# Design review: a nanobody against an actinomycete helix-turn-helix protein

A helical glutamine stands out at this site, offering a binder both a hydrogen-bonding partner and a surface to lean on beside a patch of leucines and valines. It belongs to the target, a helix-turn-helix domain-containing protein from Actinomycetes. The binder is a 125-residue nanobody (VHH).

Target sequence: MVHRVQVRAIDNDERNRLLRIVRRSSGSVVTWRRAQMVLLSAQGMGVPEIAKVTFTSPDRVRDVLHDFNADGFDSLKPKYQAGGHRSSACLSGSRSRRSR

Starting nanobody: QVQLQESGGGLVQAGGSLRLSCAASGRTDSIEGIGWFRQAPGKEREFVAAISFLFNIKKYVDSVKGRFTISRDNSKNTVYLEMNSLKPEDTAVYYCGAITEFTLQLSNEGVYDYWGQGTQVTVSS

The two are predicted to dock like this:
């Protein structure tokens, strides 16, 4: 028996935030595409069809959904883009590492 | 604050073709999708085809697959339903509806917020 991978339940605020990301052209293509996958899963679409609609692989879709379930919206940003503003030189103190 | 106007209906013989248009006006930037429904006399309104704009996802009822094609004008204010190989059972009043809150539940008439007045399609044998 194969478990169906899908995004966790999202509330209206999360849904609207995903929609804003998907509608805008000013963000990262990676963030935009990841938001699409999450939103489609939240609408009940399965991984194989999401992969077709977003022109990517089922493995990539599963990774995106798992990462969103674990880390929420922070998982949508590309790891390399977060490095431009990340506090990577801070290995201690009160700040928590947020990069992925 | 969205107005929809269907056009392109008429009388056609079985096997013929028609192209229906759904022209939108008003707050057209709020439209997330357009669907076509039809109602024959004495029957409930039934889903025919729809397009979701955000992902360009198209859905058709099984009885029209391969015969009907839904498409969107580049202006994004008009959606077409090209109907080929028409049959007498396609005879109905055709309505277009507009979705203003994103959903993929395109065959559920309850998600459509605005409706046109309808256009008659009559297919004679």
């Amino acid at each position: 028996m194969v478990h169906r991978v899908q995004v966790r339940a999202i509330d209206n605020d999360e849904r609207n935030r995903l929609l804003r990301i998907v509608r805008r052209s000013s963000g990262s293509v990676v963030t935009w595409r990841r938001a699409q996958m999450v939103l489609l899963s939240a609408q009940g679409m399965g991984v194989p069809e999401i992969a077709k609609v977003t022109f990517t692989s089922p493995d990539r879709v599963r990774d995106v959904l798992h990462d969103f379930n674990a880390d929420g919206f922070d998982s949508l940003k590309p790891k390399y883009q977060a490095g431009g503003h990340r506090s990577s030189a801070c290995l201690s103190g009160s700040r928590s590492r947020r990069s992925r | 604050q969205v107005q929809l106007q269907e056009s392109g209906g008429g009388l056609v013989q079985a096997g013929g073709s028609l192209r229906l248009s759904c022209a939108a006006s008003g707050r057209t930037d709020s439209i997330e999708g357009i669907g076509w429904f039809r109602q024959a006399p004495g029957k409930e309104r039934e889903f025919v085809a729809a397009i979701s704009f955000l992902f360009n996802i198209k859905k058709y009822v099984d009885s029209v697959k391969g015969r009907f094609t839904i498409s969107r004008d580049n202006s994004k204010n008009t959606v077409y339903l090209e109907m080929n190989s028409l049959k007498p059972e396609d005879t109905a009043v055709y309505y277009c509806g507009a979705i203003t809150e994103f959903t993929l539940q395109l065959s559920n008439e309850g998600v459509y917020d605005y409706w046109g007045q309808g256009t008659q399609v009559t297919v004679s044998s």

All structures, and all judgments of whether a swap strengthens, weakens or preserves binding, are computed rather than measured. Numbering is sequential along each chain, with no antibody scheme.

At the start, the binder's CDR1 reaches target R23, its CDR2 covers much of the hydrophobic patch, and its CDR3 spans target R15 and the glutamine, Q43.

1. E32S and L54H replace a glutamate that forms a salt bridge with target R23 and a leucine resting on target V22. Consider this pair, which is predicted to worsen binding greatly. No reliable pose emerges, plausibly because a charge pair and a nonpolar contact are disturbed together.

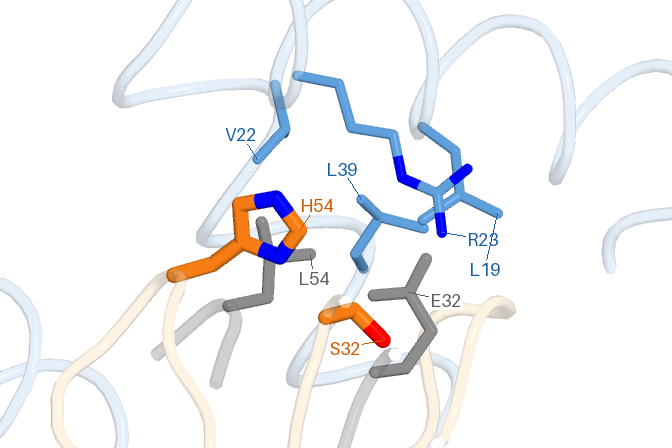
L54H and E32S, with old side chains in gray, new ones in orange and target L19, V22, R23 and L39 in blue. These views use one predicted model apiece and draw its polar contacts as dashes; only those that persist from model to model count as bonds in the text.

2. E101Y and F102W alter CDR3, where E101 grazes target R15, while F102 hydrogen-bonds to R15 through the backbone and lies against target L19, L39 and Q43. If both are introduced, binding is expected to improve, and they are carried forward. Y101 lies along target R15 and hydrogen-bonds to it and N12, while W102 keeps the phenylalanine's contacts. The new bonds, the larger ring or both may account for the gain.

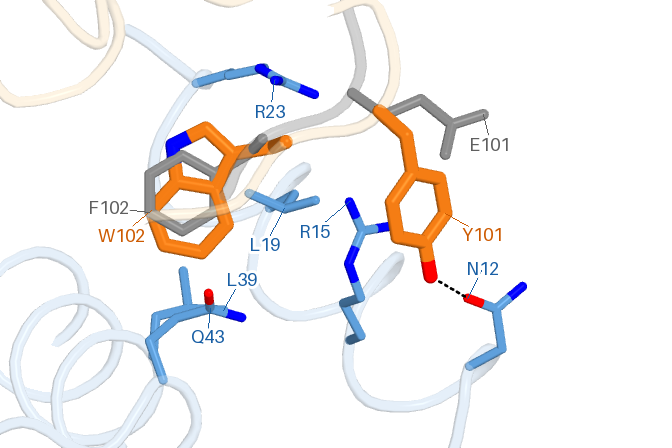
F102W and E101Y with target N12, R15, L19, L39 and Q43.

3. Y101M and T103I remove the tyrosine bonded to target N12 and R15 and a threonine hydrogen-bonded to target Q43. Introduce them and what you get is a steep decline in predicted binding. The candidate cannot be placed with confidence, perhaps because neither new side chain has a hydroxyl for those polar partners.

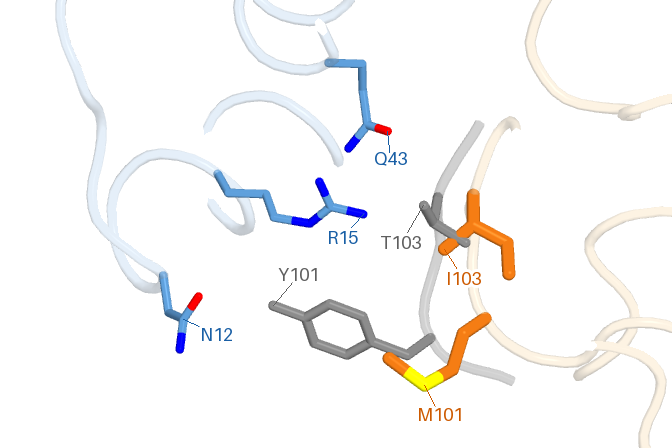
Y101M and T103I with target N12, R15 and Q43.

4. Y101E puts the original glutamate in place of the tyrosine at target N12 and R15, and Q105N shortens a glutamine that brushes target Q43. Predicted outcome: a large loss of affinity. Neither new residue holds a lasting contact, suggesting that a negative charge near target R15 is no substitute for the tyrosine.

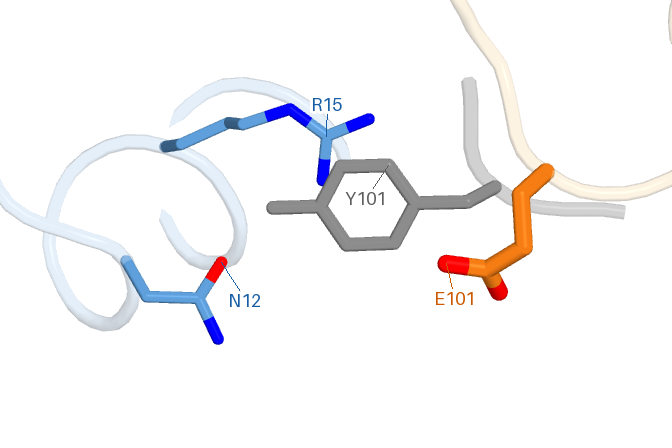
Y101E with target N12 and R15.

5. I34T in CDR1 and S52D in CDR2 change residues with no consistent target contact. Introduced into the best design so far, they produce a predicted gain in binding and are kept. Neither new residue engages the target, and binder F55 loses a contact with target V22, so the contacts do not explain the gain.

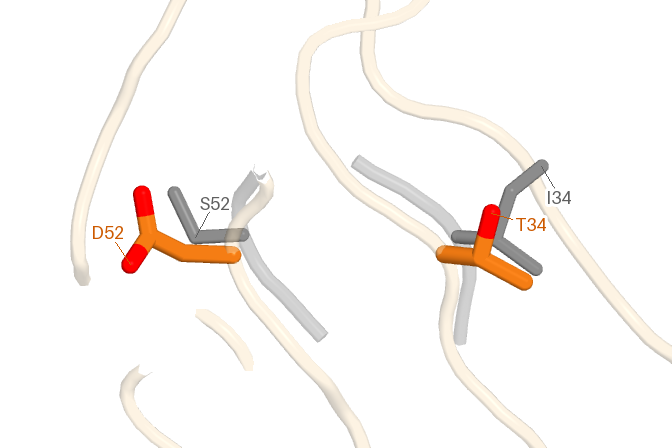
I34T and S52D, with no target residue near enough to draw.

6. L54Y enlarges the leucine on target V22, and F55G removes a ring seated against target Q36, L39, L40 and V53. Consider this combination, which sharply worsens modelled binding. No dependable pose is found. Glycine probably leaves the hydrophobic patch uncovered, and tyrosine may fit poorly beside it.

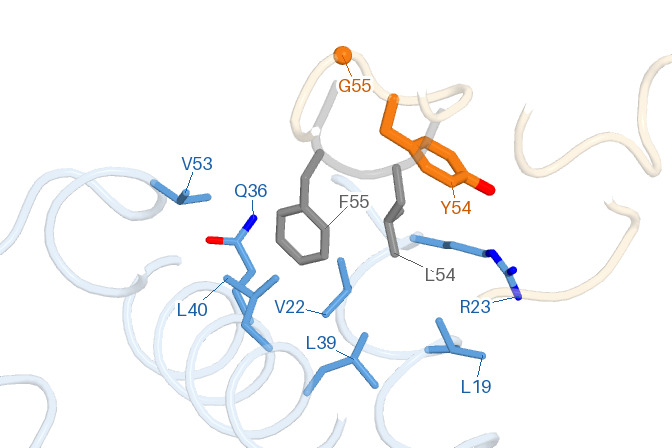
F55G and L54Y overlaid on the earlier design's pose, with target V22, Q36, L39, L40 and V53.

7. L54P and L104T replace the leucine on target V22 and another that rests against target Q43 and makes a backbone hydrogen bond to it. If they are introduced, binding is predicted to weaken greatly. The binder's placement becomes uncertain. Proline may distort CDR2, while threonine offers less nonpolar surface than leucine.

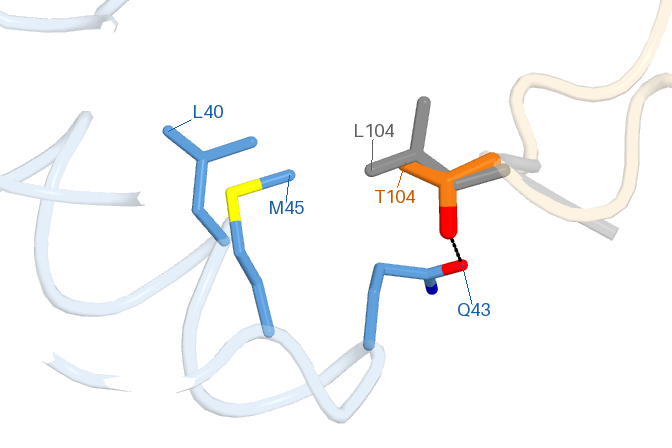
L104T with target L40, Q43 and M45.

8. L54R and L104I change the same leucines, at target V22 and Q43. Introduce them and the result is much weaker computed binding, with no trustworthy pose. The new arginine may be repelled by target R23, and isoleucine's branching near the backbone may disturb CDR3.

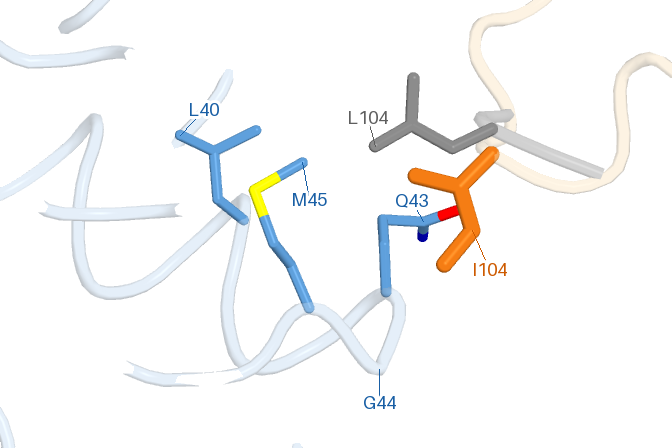
L104I overlaid on the earlier design's pose, with target L40, Q43, G44 and M45.

9. I57L and K58P alter CDR2, where I57 only skims target L40 and M45 and K58 makes no sustained contact. Predicted outcome: a gain of affinity, so both are carried forward. L57 settles against target V53, while P58 stays off the target. Leucine may fit this edge of the patch better, or proline may stiffen the backbone helpfully.

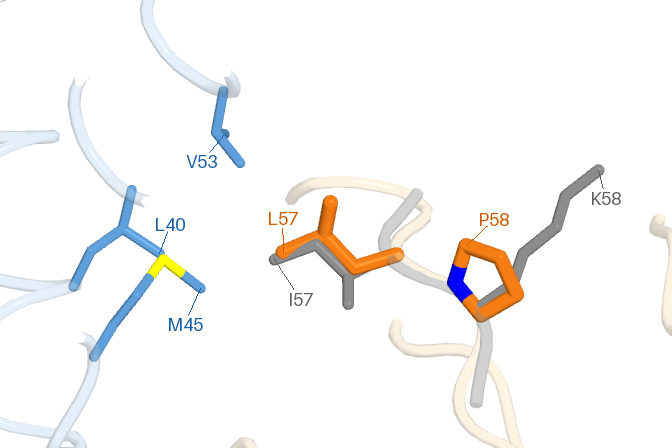
I57L and K58P with target L40, M45 and V53.

10. L54N and T103I replace the leucine on target V22 and the threonine bonded to target Q43. Introduced into the best design so far, they produce a large loss in predicted binding. N54 instead touches and hydrogen-bonds to target R23, while I103 hardly reaches target Q43. The new bond apparently cannot repay what is given up.

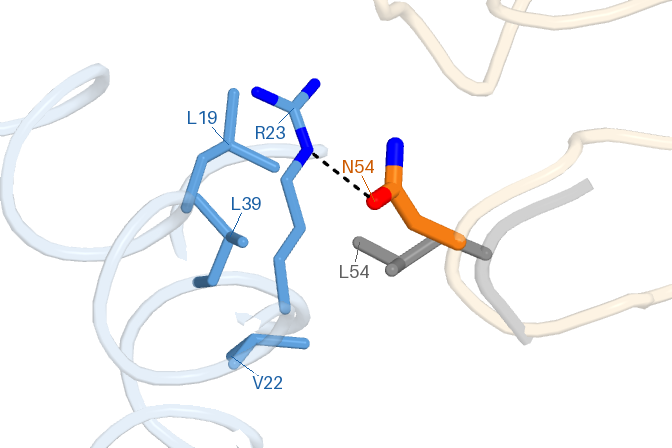
L54N with target L19, V22, R23 and L39.

11. F55M and Y101T remove the ring on target Q36, L39 and L40 and the ring at target N12 and R15. Consider these swaps, which leave predicted binding far worse. M55 keeps target Q36 and L40 but misses L39, and T101 only grazes target R15. Thinner packing and lost hydrogen bonds are the likely causes.

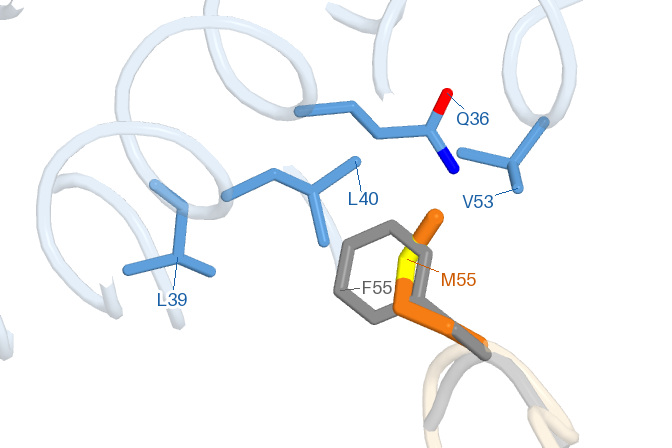
F55M with target Q36, L39, L40 and V53.

12. L57I and L104F replace the leucines on target V53 and Q43. If they are introduced, binding is expected to weaken sharply. Yet I57 touches target L40 and V53, F104 keeps the target Q43 contacts and adds M45, and binder F55 gains target V22 and W32. These broader contacts do not explain the loss.

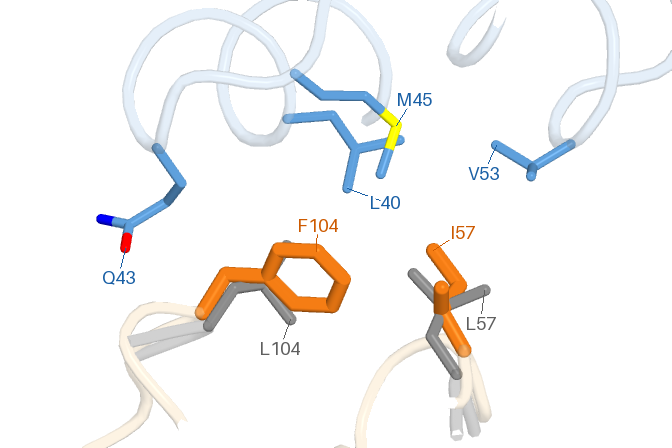
L104F and L57I with target L40, Q43, M45 and V53.

13. W102L and L104E replace the tryptophan lying across target L19, L39 and Q43, with its backbone bond to R15, and the leucine on target Q43. Introduce them and you get a large decline in modelled binding. The pose is unresolved. Leucine probably cannot fill the ring's space, and glutamate brings a charge near nonpolar surface.

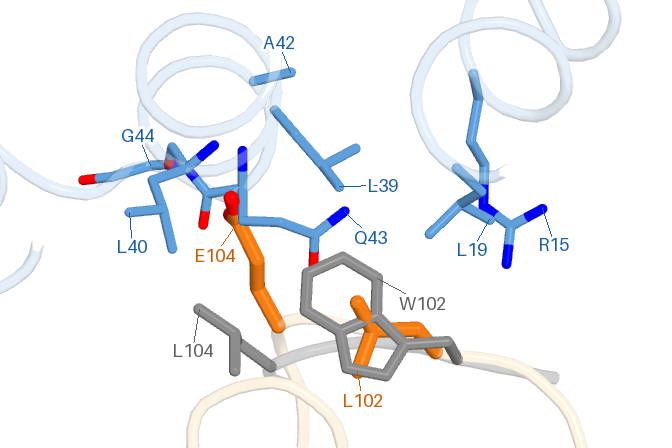
W102L and L104E overlaid on the earlier design's pose, with target R15, L19, L39, L40 and Q43.

14. W102L and L104H change the same residues, which both lean on target Q43. Predicted outcome: a large loss of affinity. Again no reliable pose emerges. The shared loss of tryptophan is a reasonable suspect, though neither candidate separates it from the swap at 104.

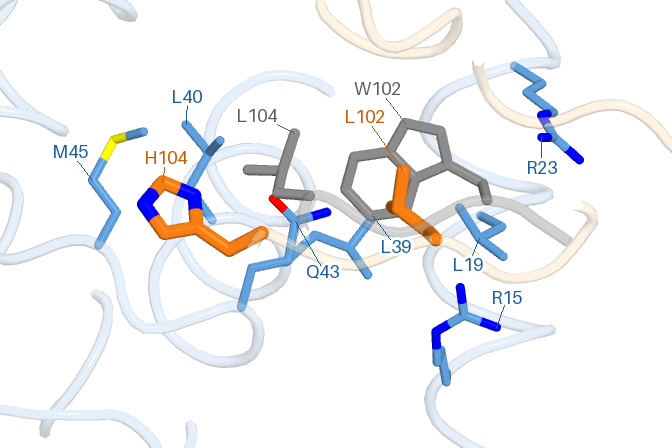
W102L and L104H with target R15, L19, L39, Q43 and M45.

15. Y101S and L104N put small polar residues in place of the tyrosine at target N12 and R15 and the leucine at target Q43. Introduced into the best design so far, they produce a steep loss in computed binding. S101 loses steady contact. N104 still touches target Q43, but the hydrogen bonds to it from binder positions 103, 104 and 105 disappear, suggesting that CDR3 has shifted.

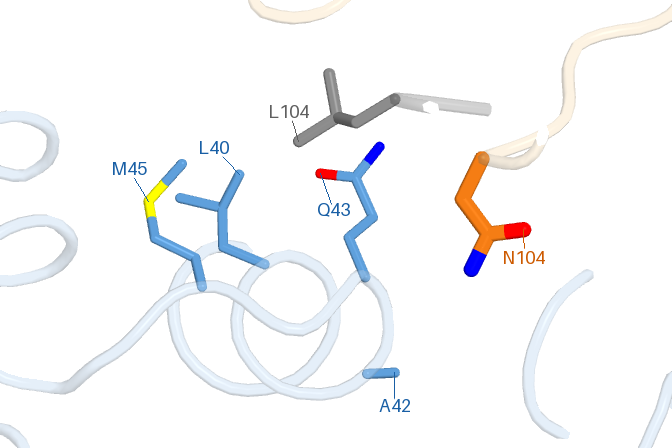
L104N with target L40, A42, Q43 and M45.

16. E32D shortens the acid paired with target R23, and L57Q replaces the leucine on target V53. Consider this pair, which worsens predicted binding, though less severely than the preceding swaps. D32 keeps the salt bridge, Q57 still meets target V53, and binder F55 now touches it too. A shorter reach or a polar amide against valine may be the cost.

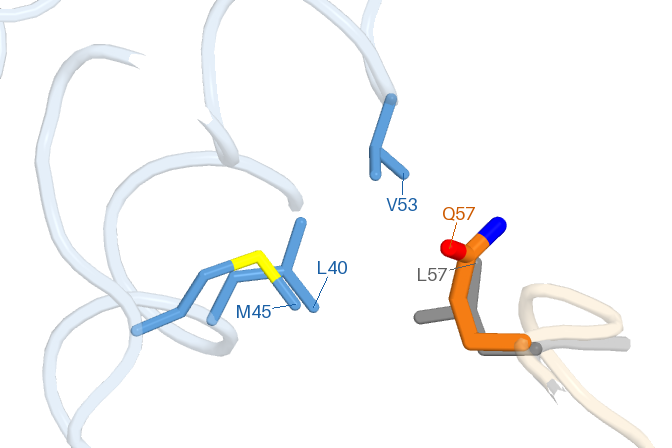
L57Q with target L40, M45 and V53.

17. F55G strips the ring from target Q36, L39 and L40, and L104M replaces the leucine on target Q43. If both are introduced, binding is predicted to become far weaker. The complex has no convincing arrangement. Methionine preserves hydrophobic character, so the missing ring seems the likelier cause, but either could contribute.

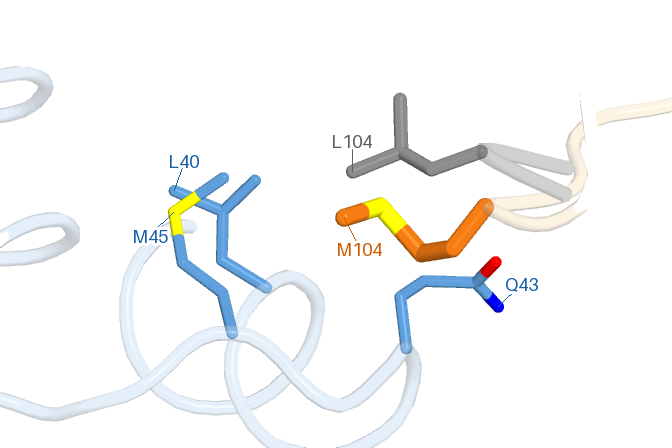
L104M overlaid on the earlier design's pose, with target L40, Q43 and M45.

18. F55V shrinks the residue on target Q36, L39 and L40, and Y101F takes the hydroxyl from the tyrosine bonded to target N12 and R15. Introduce them and what follows is a large drop in predicted binding. V55 trades target L39 for V53, and F101 rests on target R15 without hydrogen bonds. Binder W102 gains target L40, while binder Q105 loses its bond to the target Q43 backbone. Both the ring at 55 and the hydroxyl at 101 may matter.

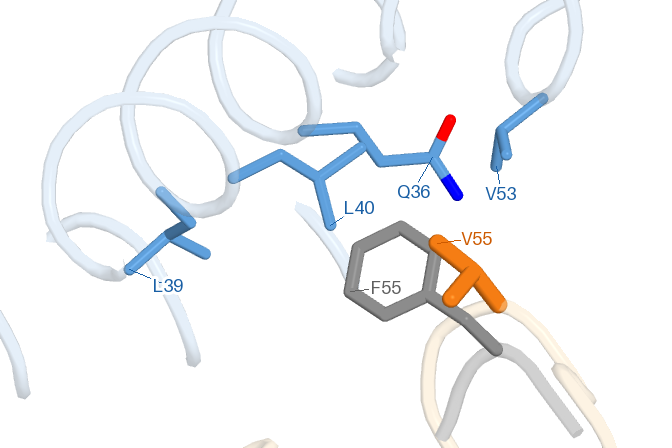
F55V with target Q36, L39, L40 and V53.

19. L54E and F55L replace the CDR2 pair covering target V22, Q36, L39 and L40. Predicted outcome: a large loss of affinity. The binder cannot be positioned reliably, probably because a charge and a smaller side chain suit this mostly nonpolar surface poorly.

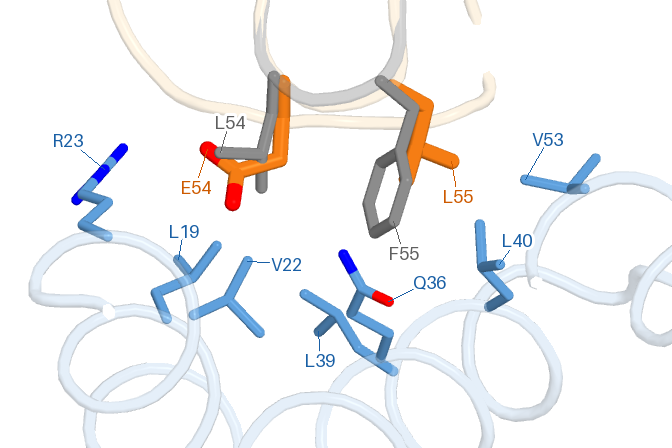
F55L and L54E overlaid on the earlier design's pose, with target V22, R23, Q36, L39 and L40.

The best design overall is candidate 9, which carries I34T, S52D, I57L, K58P, E101Y and F102W. Its interface is modelled with confidence, and it is predicted to bind far better than the starting nanobody.

Final sequence: QVQLQESGGGLVQAGGSLRLSCAASGRTDSIEGTGWFRQAPGKEREFVAAIDFLFNLPKYVDSVKGRFTISRDNSKNTVYLEMNSLKPEDTAVYYCGAITYWTLQLSNEGVYDYWGQGTQVTVSS

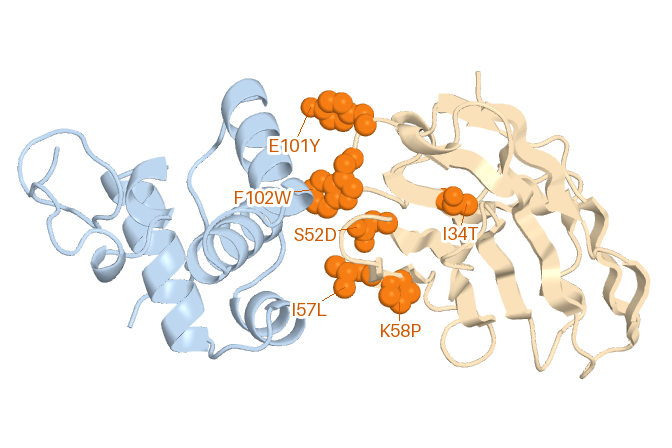
The final complex, with the target in pale blue, the binder in pale orange and side chains that differ from the start as orange spheres.

Every candidate pairs two swaps, so preferences at single positions are inferences. In the binder's CDR3, the predictions favor tyrosine at 101, to lie along target R15 and hydrogen-bond to it and N12, and a large aromatic at 102 across target L19, L39 and Q43. They also favor keeping binder T103, L104 and Q105, which surround target Q43 with hydrogen bonds.

In CDR2 they favor well-fitted nonpolar side chains: leucine at 54 on target V22, phenylalanine at 55 on target Q36, L39 and L40, and leucine at 57 on target V53. In CDR1, glutamate at 32 supplies the salt bridge to target R23. Binder T34, D52 and P58 are worth retaining, although their roles are unexplained.

The predictions argue against shrinking the aromatics at 55, 101 and 102, removing the hydroxyls at 101 and 103, or putting polar residues on the hydrophobic patch. Even conservative swaps at 104 call for caution, since every candidate that replaces this leucine is predicted to bind far worse, including one that adds contacts.